Researcher: The starting design is a 66-residue minibinder against a DUF192 domain-containing protein from Cyanobacteriota. How does it sit?

Target: MRIPPINYALGVGLMLLLGCSSVTPTSSGVSPTAPFESTEPTNQPIAQSPEPQAGQAQVLPISAEATINGQLIQLEVAATPEQQAKGLMYRPPLPDDRGMLFLFNPPRFTRFWMKNTPSPLDMIFLRNGEVRAIVADVPPCEADPCPTYGPDTPTQIDQVIELRAGRASELGLEVGDRLEIRFLEQP

Starting binder: NDEDENEILAILYLIVLPLYKKAQARLKELKAADDEDDEEAEEEKEILKAEIYAMQEFFYKLANGL

A model of the two together, with the target as the first chain:
Amino acid sequence: MRIPPINYALGVGLMLLLGCSSVTPTSSGVSPTAPFESTEPTNQPIAQSPEPQAGQAQVLPISAEATINGQLIQLEVAATPEQQAKGLMYRPPLPDDRGMLFLFNPPRFTRFWMKNTPSPLDMIFLRNGEVRAIVADVPPCEADPCPTYGPDTPTQIDQVIELRAGRASELGLEVGDRLEIRFLEQP
Amino acid sequence: NDEDENEILAILYLIVLPLYKKAQARLKELKAADDEDDEEAEEEKEILKAEIYAMQEFFYKLANGL
């Protein structure tokens, strides 16, 4: 039997959730209920919508890009707390030329998880354009508590890129690499 | 004060992360063995889950600039 009372000495270290909920100073961001912008009014004639879109994946505008070793990666940008909390939840595997960019201002000690994220991912942690950690082939979370992933050292992070699992290795990304991220539209 | 807070938070990160990883690895081991007849293993799983939740709350607070 192992009951480590030592962990109670760290009782101030109660930590739920992760980088997906690490957000800008606007406090109204961590609501996972933020409606997906599904205002395509439109083409649903009289046809009955099959069910509510609760838990539906978000699809964000491609508003940034990175060229990594000669390959262009188009990035959906999760800038608001709500967008970051949802992230790539419920998404099928990303195409090879796609990813999601998470922005943190100010920089933070952040960790990510795979709650409701059925596709394995690579997570790339950046500070000032430098790759500080790569967590590759992160599996889906099967049961609570979902594990968290992040740097092994206390480095503050201002950007995270998520790619489909295996993509960081295919691109030849390494810790210490510098990435330039170009923003295409002003949010 | 802000610079001292960041140094303290960095030290706490260095202290908590190894404990967190050890608890995760142990929980994974117990789940892989999956012997429902072992009451001590089932109790240890519940203790480990509680410890992991507590350490995850710490990382959440750390990410919010606490």

Modeller: All structures and outcomes here are computed, with no experimental measurement. The binder's two helices lie mainly against target loops. On the first, Leu9, Ala10 and Tyr13 gather around the target's Phe109, Tyr20 hydrogen-bonds to its Thr148, and Lys21 pairs with its Asp152. The second touches the target's Pro145, Arg111 and Phe109, among others.

Researcher: The first step changes Ala63 to Asn, on the second helix, where alanine grazes target Arg108 and Phe109. Does the variant retain less predicted affinity?

Modeller: No, about the same, so the starting design remains the incumbent. The pose shifts and Asn63 hydrogen-bonds with target Arg108, Thr110 and Arg111, perhaps only repaying the cost of shedding water.

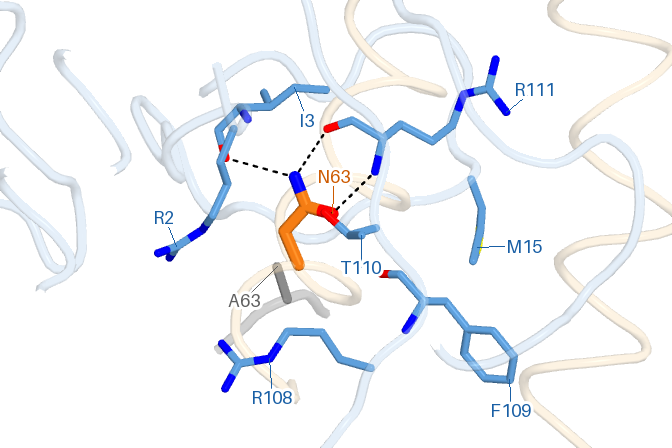
Ala63 to Asn, with the old side chain gray, the new one orange, and target residues including Arg108, Thr110 and Arg111 blue. Dashes in these pictures mark polar contacts in a single prediction; a bond that most other predictions lack is treated as absent in the text.

Researcher: Suppose someone changes Leu17 to Glu, Arg26 to Pro, Gln56 to Met and Phe59 to Ile. Arg26 has no stable contact; the others touch target Asp152, Thr148 and Arg111, respectively. An upgrade?

Modeller: No, a large predicted downgrade, with no reliable pose. Proline may break the first helix and glutamate may repel Asp152, but neither is isolated.

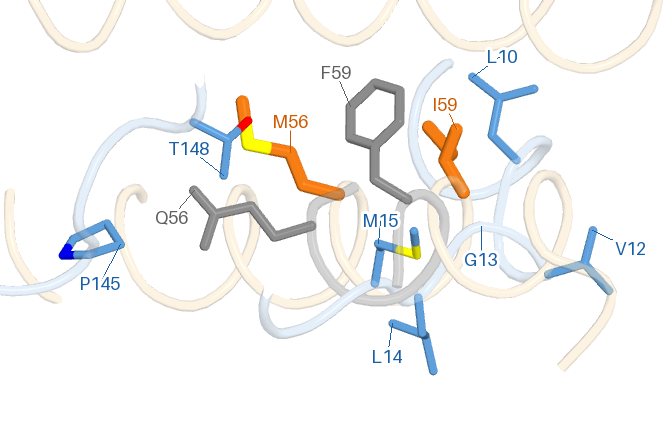
Gln56 to Met and Phe59 to Ile, laid onto the earlier pose, with target Leu14, Met15, Pro145 and Thr148.

Researcher: Would I regret ordering Asn6 to His, Val16 to Leu, Phe58 to Ile and Leu62 to Pro? Asn6 brushes target Phe109 and Gln156, Val16 lacks a steady partner, Phe58 meets target Leu14 and Met15, and Leu62 meets Phe109.

Modeller: Probably; predicted binding gets far worse, and the binder's placement becomes uncertain. Proline in the second helix is one plausible cause.

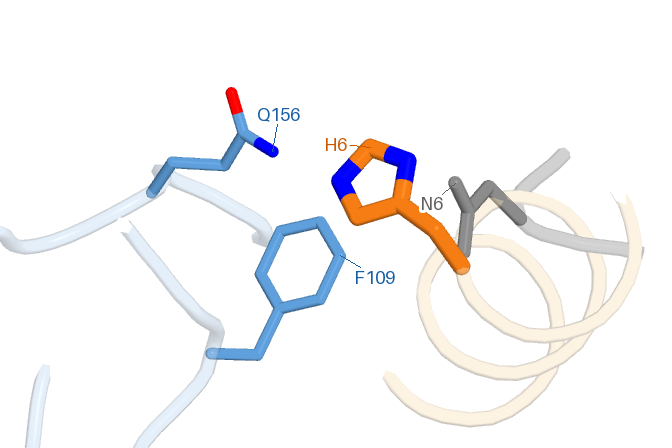
Asn6 to His beside target Phe109 and Gln156.

Researcher: Take Leu17 to Gly, Tyr53 to Gln, Met55 to Gly and Glu57 to Tyr. Leu17 touches target Asp152 and Tyr53 target Pro145; Met55 has no regular contact, and Glu57 skims target Gly13 and Leu14. Is less affinity retained?

Modeller: Yes, far less is predicted, and no dependable pose emerges. The glycines could loosen both helices, though the changes can't be separated.

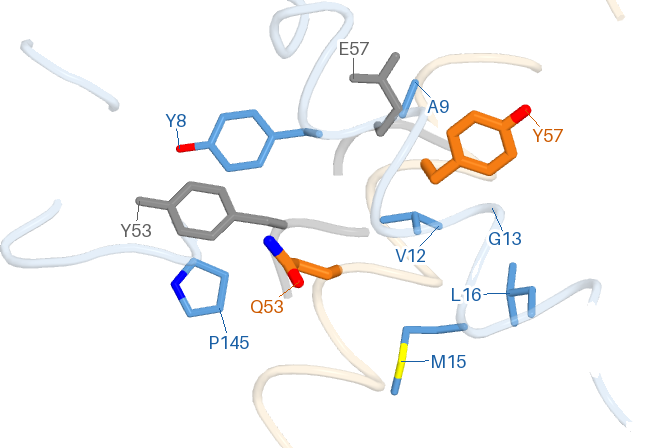
Glu57 to Tyr and Tyr53 to Gln, with target residues including Gly13, Met15 and Pro145.

Researcher: Suppose we change Gln24 to Trp, where the first helix rests on target Pro147. Would that be an upgrade?

Modeller: Yes, a predicted upgrade, and it becomes the incumbent. In a shifted pose, Trp24 spans target Pro145, Cys146 and Pro147. Its broad ring probably suits this proline-rich loop, which offers nonpolar surface to stack against.

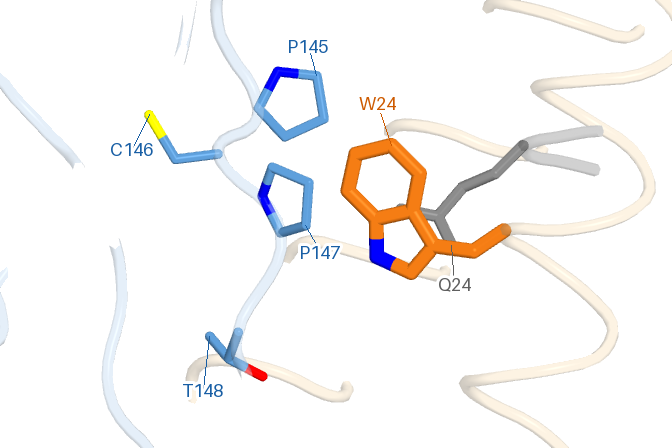
Gln24 to Trp beside target Pro145, Cys146, Pro147 and Thr148.

Researcher: Is Tyr13 to Phe something I'd regret ordering? The tyrosine lies against target Phe109, Arg111, Thr153 and Pro154, hydrogen-bonding to Arg111 and the backbone of Pro151.

Modeller: Probably; modelled binding gets worse. The binder moves, leaving Phe13 against target Asp152, Thr153 and Pro154 without those bonds. Binder Leu9 and Ala10 lose Phe109, and Asn6 loses a hydrogen bond to target Gln156. The hydroxyl seems to hold this helix in register.

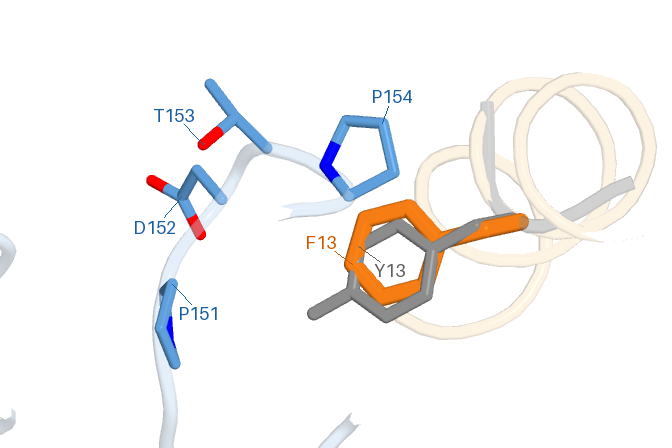
Tyr13 to Phe, the old binder laid onto the new pose, with target Pro151 through Pro154.

Researcher: Does changing Leu62 to Gln, where the second helix leans on target Phe109, leave less affinity than the incumbent has?

Modeller: Yes, less is predicted. Gln62 still touches Phe109 in a shifted pose, but a polar amide is probably a poorer partner for that ring.

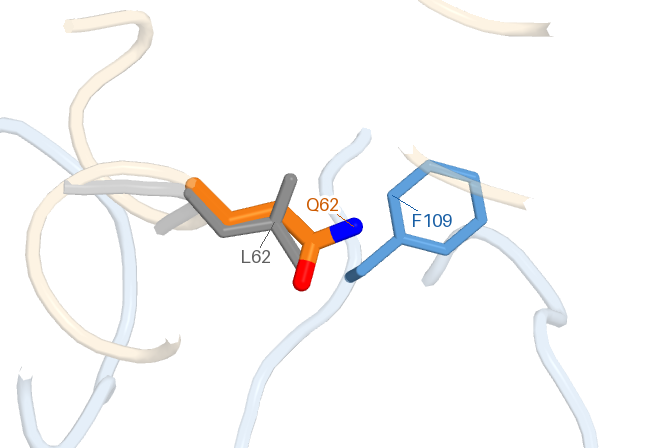
Leu62 to Gln beside target Phe109, with the old binder overlaid on the new pose.

Researcher: Suppose the change is Glu40 to Val, at a second-helix position without lasting target contact. An upgrade?

Modeller: No, more of a wash in the predictions, so Glu40 stays. Valine finds no partner either. The pose moves and binder Asn6 loses its bond to target Gln156, suggesting that bond is dispensable.

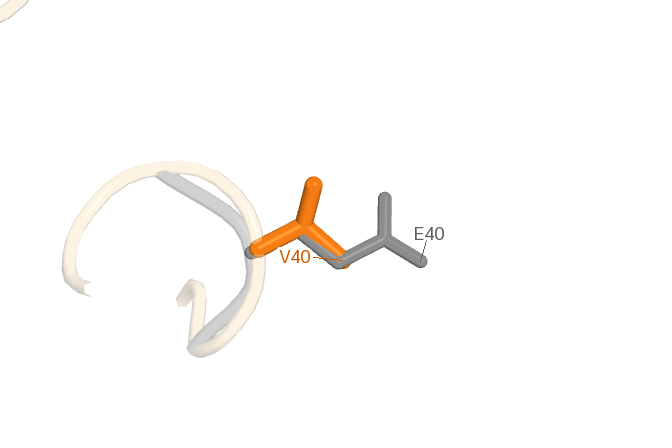
Glu40 to Val, the old binder laid onto the new pose, with no target residue near enough to draw.

Researcher: Would I regret Asn1 to Asp, Asn6 to Asp, Trp24 to Gln and Tyr60 to Phe? In the incumbent, Asn6 bonds to target Gln156 and Trp24 covers target Pro145 through Pro147; Asn1, in a loop, and Tyr60 lack steady partners.

Modeller: Probably; computed binding gets worse. Gln24 keeps only Pro147 and Asp6 merely brushes the target, although the shifted binder brings Phe60 onto target Pro4 and Leu27 onto Pro145. Given its earlier effect alone, losing tryptophan is the likeliest cause.

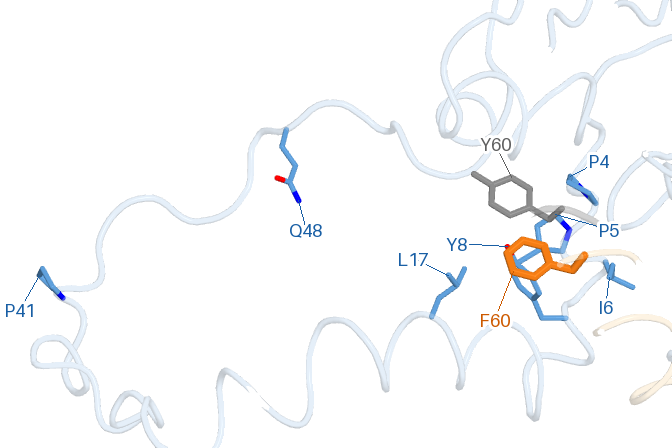
Tyr60 to Phe, with target residues including Pro4, Pro5 and Ile6.

Researcher: Ala10 sits against target Phe109 and Pro154. Does Ala10 to Phe retain less affinity?

Modeller: Yes, far less by prediction. Phe10 touches the same residues, but the pose shifts, separating binder Leu9 from Phe109 and breaking Asn6's bond to target Gln156. There seems to be too little room for a ring.

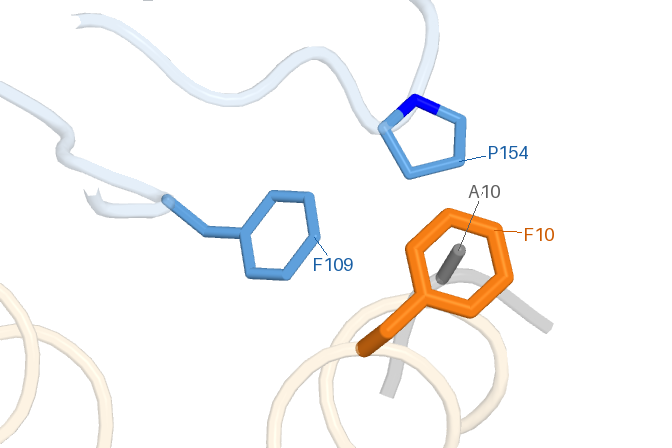
Ala10 to Phe beside target Phe109 and Pro154.

Researcher: Suppose someone changes Ile47 to Asn, on the second helix with no consistent target contact. Is that an upgrade?

Modeller: No, a predicted wash, and it isn't kept. Asn47 also stays unengaged, which may explain that, although the pose shifts and binder Tyr13 stops packing against target Arg111.

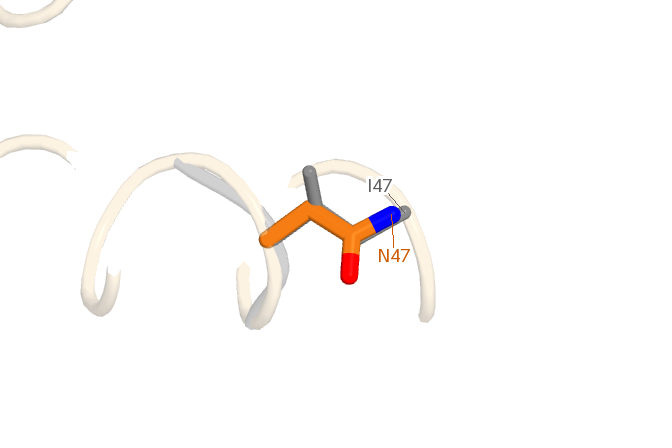
Ile47 to Asn, the old binder overlaid on the new pose, with no target residue within drawing range.

Researcher: Gln56 rests against target Thr148. Is Gln56 to Asn something I'd regret ordering?

Modeller: No, it improves predicted binding and joins Trp24 in the incumbent. The pose adjusts and Asn56 hydrogen-bonds to the backbone of target Cys146, while Asn6 loses its bond to target Gln156. The shorter side chain probably positions its amide better for this loop.

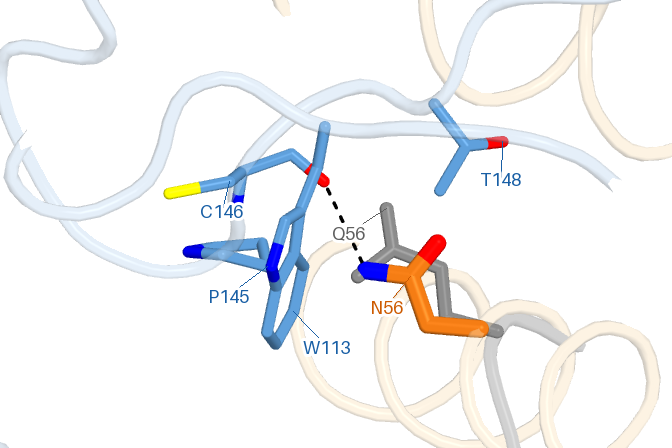
Gln56 to Asn, the old binder laid onto the new pose, with target Trp113, Pro145, Cys146 and Thr148.

Researcher: Consider Ala10 to Tyr, Tyr20 to Ile, Tyr53 to Ile and Lys61 to Ile. Ala10 meets target Phe109 and Pro154, Tyr20 bonds to target Thr148, and the others currently lack steady contacts. Is less affinity retained?

Modeller: Yes, far less is expected. Of the new residues, only Ile53 engages, at target Pro145. The first helix slides, with Tyr13 trading target Phe109 and Arg111 for Asp152. Crowding at position 10 and losing Tyr20's hydrogen bonds may both contribute.

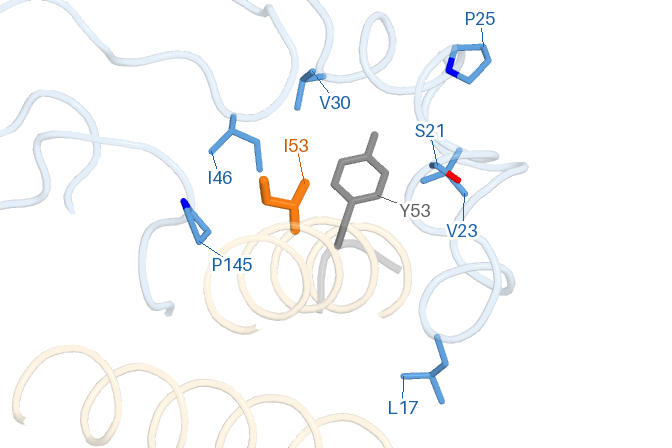
Tyr53 to Ile, with target residues including Leu17, Val23 and Pro145.

Researcher: Suppose Ala63 to Asn goes into this incumbent, where alanine touches target Thr110. An upgrade?

Modeller: No, another predicted wash, so it isn't kept. Asn63 again bonds with target Arg108, Thr110 and Arg111 in a shifted pose. Extra hydrogen bonds need not bring a net gain.

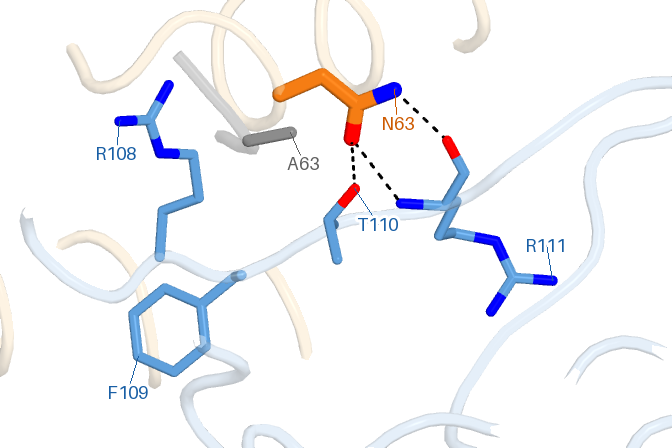
Ala63 to Asn beside target Arg108 through Arg111.

Researcher: Would I regret ordering Leu14 to Ala, Tyr53 to Arg, Tyr60 to Leu and Ala63 to Asn together? Binder Leu14 touches target Pro154, Ala63 touches target Thr110, and neither tyrosine has a stable partner.

Modeller: No, predicted binding improves, and all four are kept. With the pose shifted, Ala14 still meets Pro154, Arg53 forms a salt bridge with target Asp144, Leu60 lies against target Trp113, and Asn63 bonds with target Arg108 and Arg111. The charge pair and nonpolar contact plausibly help, since Asn63 alone makes little difference, but no single change can be credited.

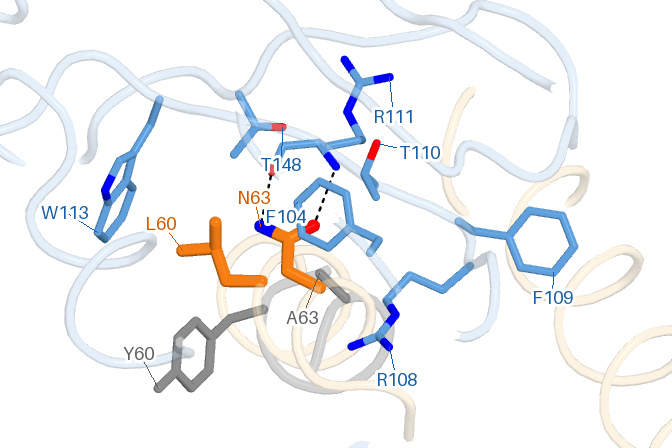
Ala63 to Asn and Tyr60 to Leu, the old binder laid onto the new pose, with target residues including Arg108, Thr110, Arg111 and Trp113.

Researcher: Which design is best overall?

Modeller: That one, predicted to be far better than the start, with a confidently modelled interface. It carries Ala14, Trp24, Arg53, Asn56, Leu60 and Asn63.

Final binder: NDEDENEILAILYAIVLPLYKKAWARLKELKAADDEDDEEAEEEKEILKAEIRAMNEFFLKLNNGL

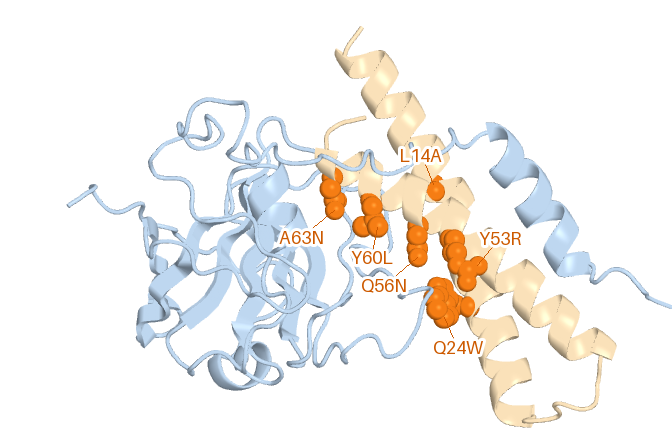
The final complex, with the target pale blue, the binder pale orange, and side chains that differ from the start as orange spheres.

Researcher: What does this target want from a binder?

Modeller: Around the target's Phe109, Arg111 and Pro154, the predictions favor a small residue at binder position 10, tyrosine with its hydroxyl at 13, and nonpolar leucine at 62. Along its Pro145 to Thr148 loop, they favor a broad aromatic at 24 and a short amide at 56.

Support is less direct for Tyr20 bonding to target Thr148, Lys21 and Arg53 facing the target's aspartates, and Leu60 against its Trp113, since none is changed alone. The changes at 40, 47 and 63 matter little by themselves.

The predictions argue against bulk at 10, removing the hydroxyl at 13, and a polar residue at 62. Proline or glycine within the helices also looks risky, though that evidence comes only from combined changes.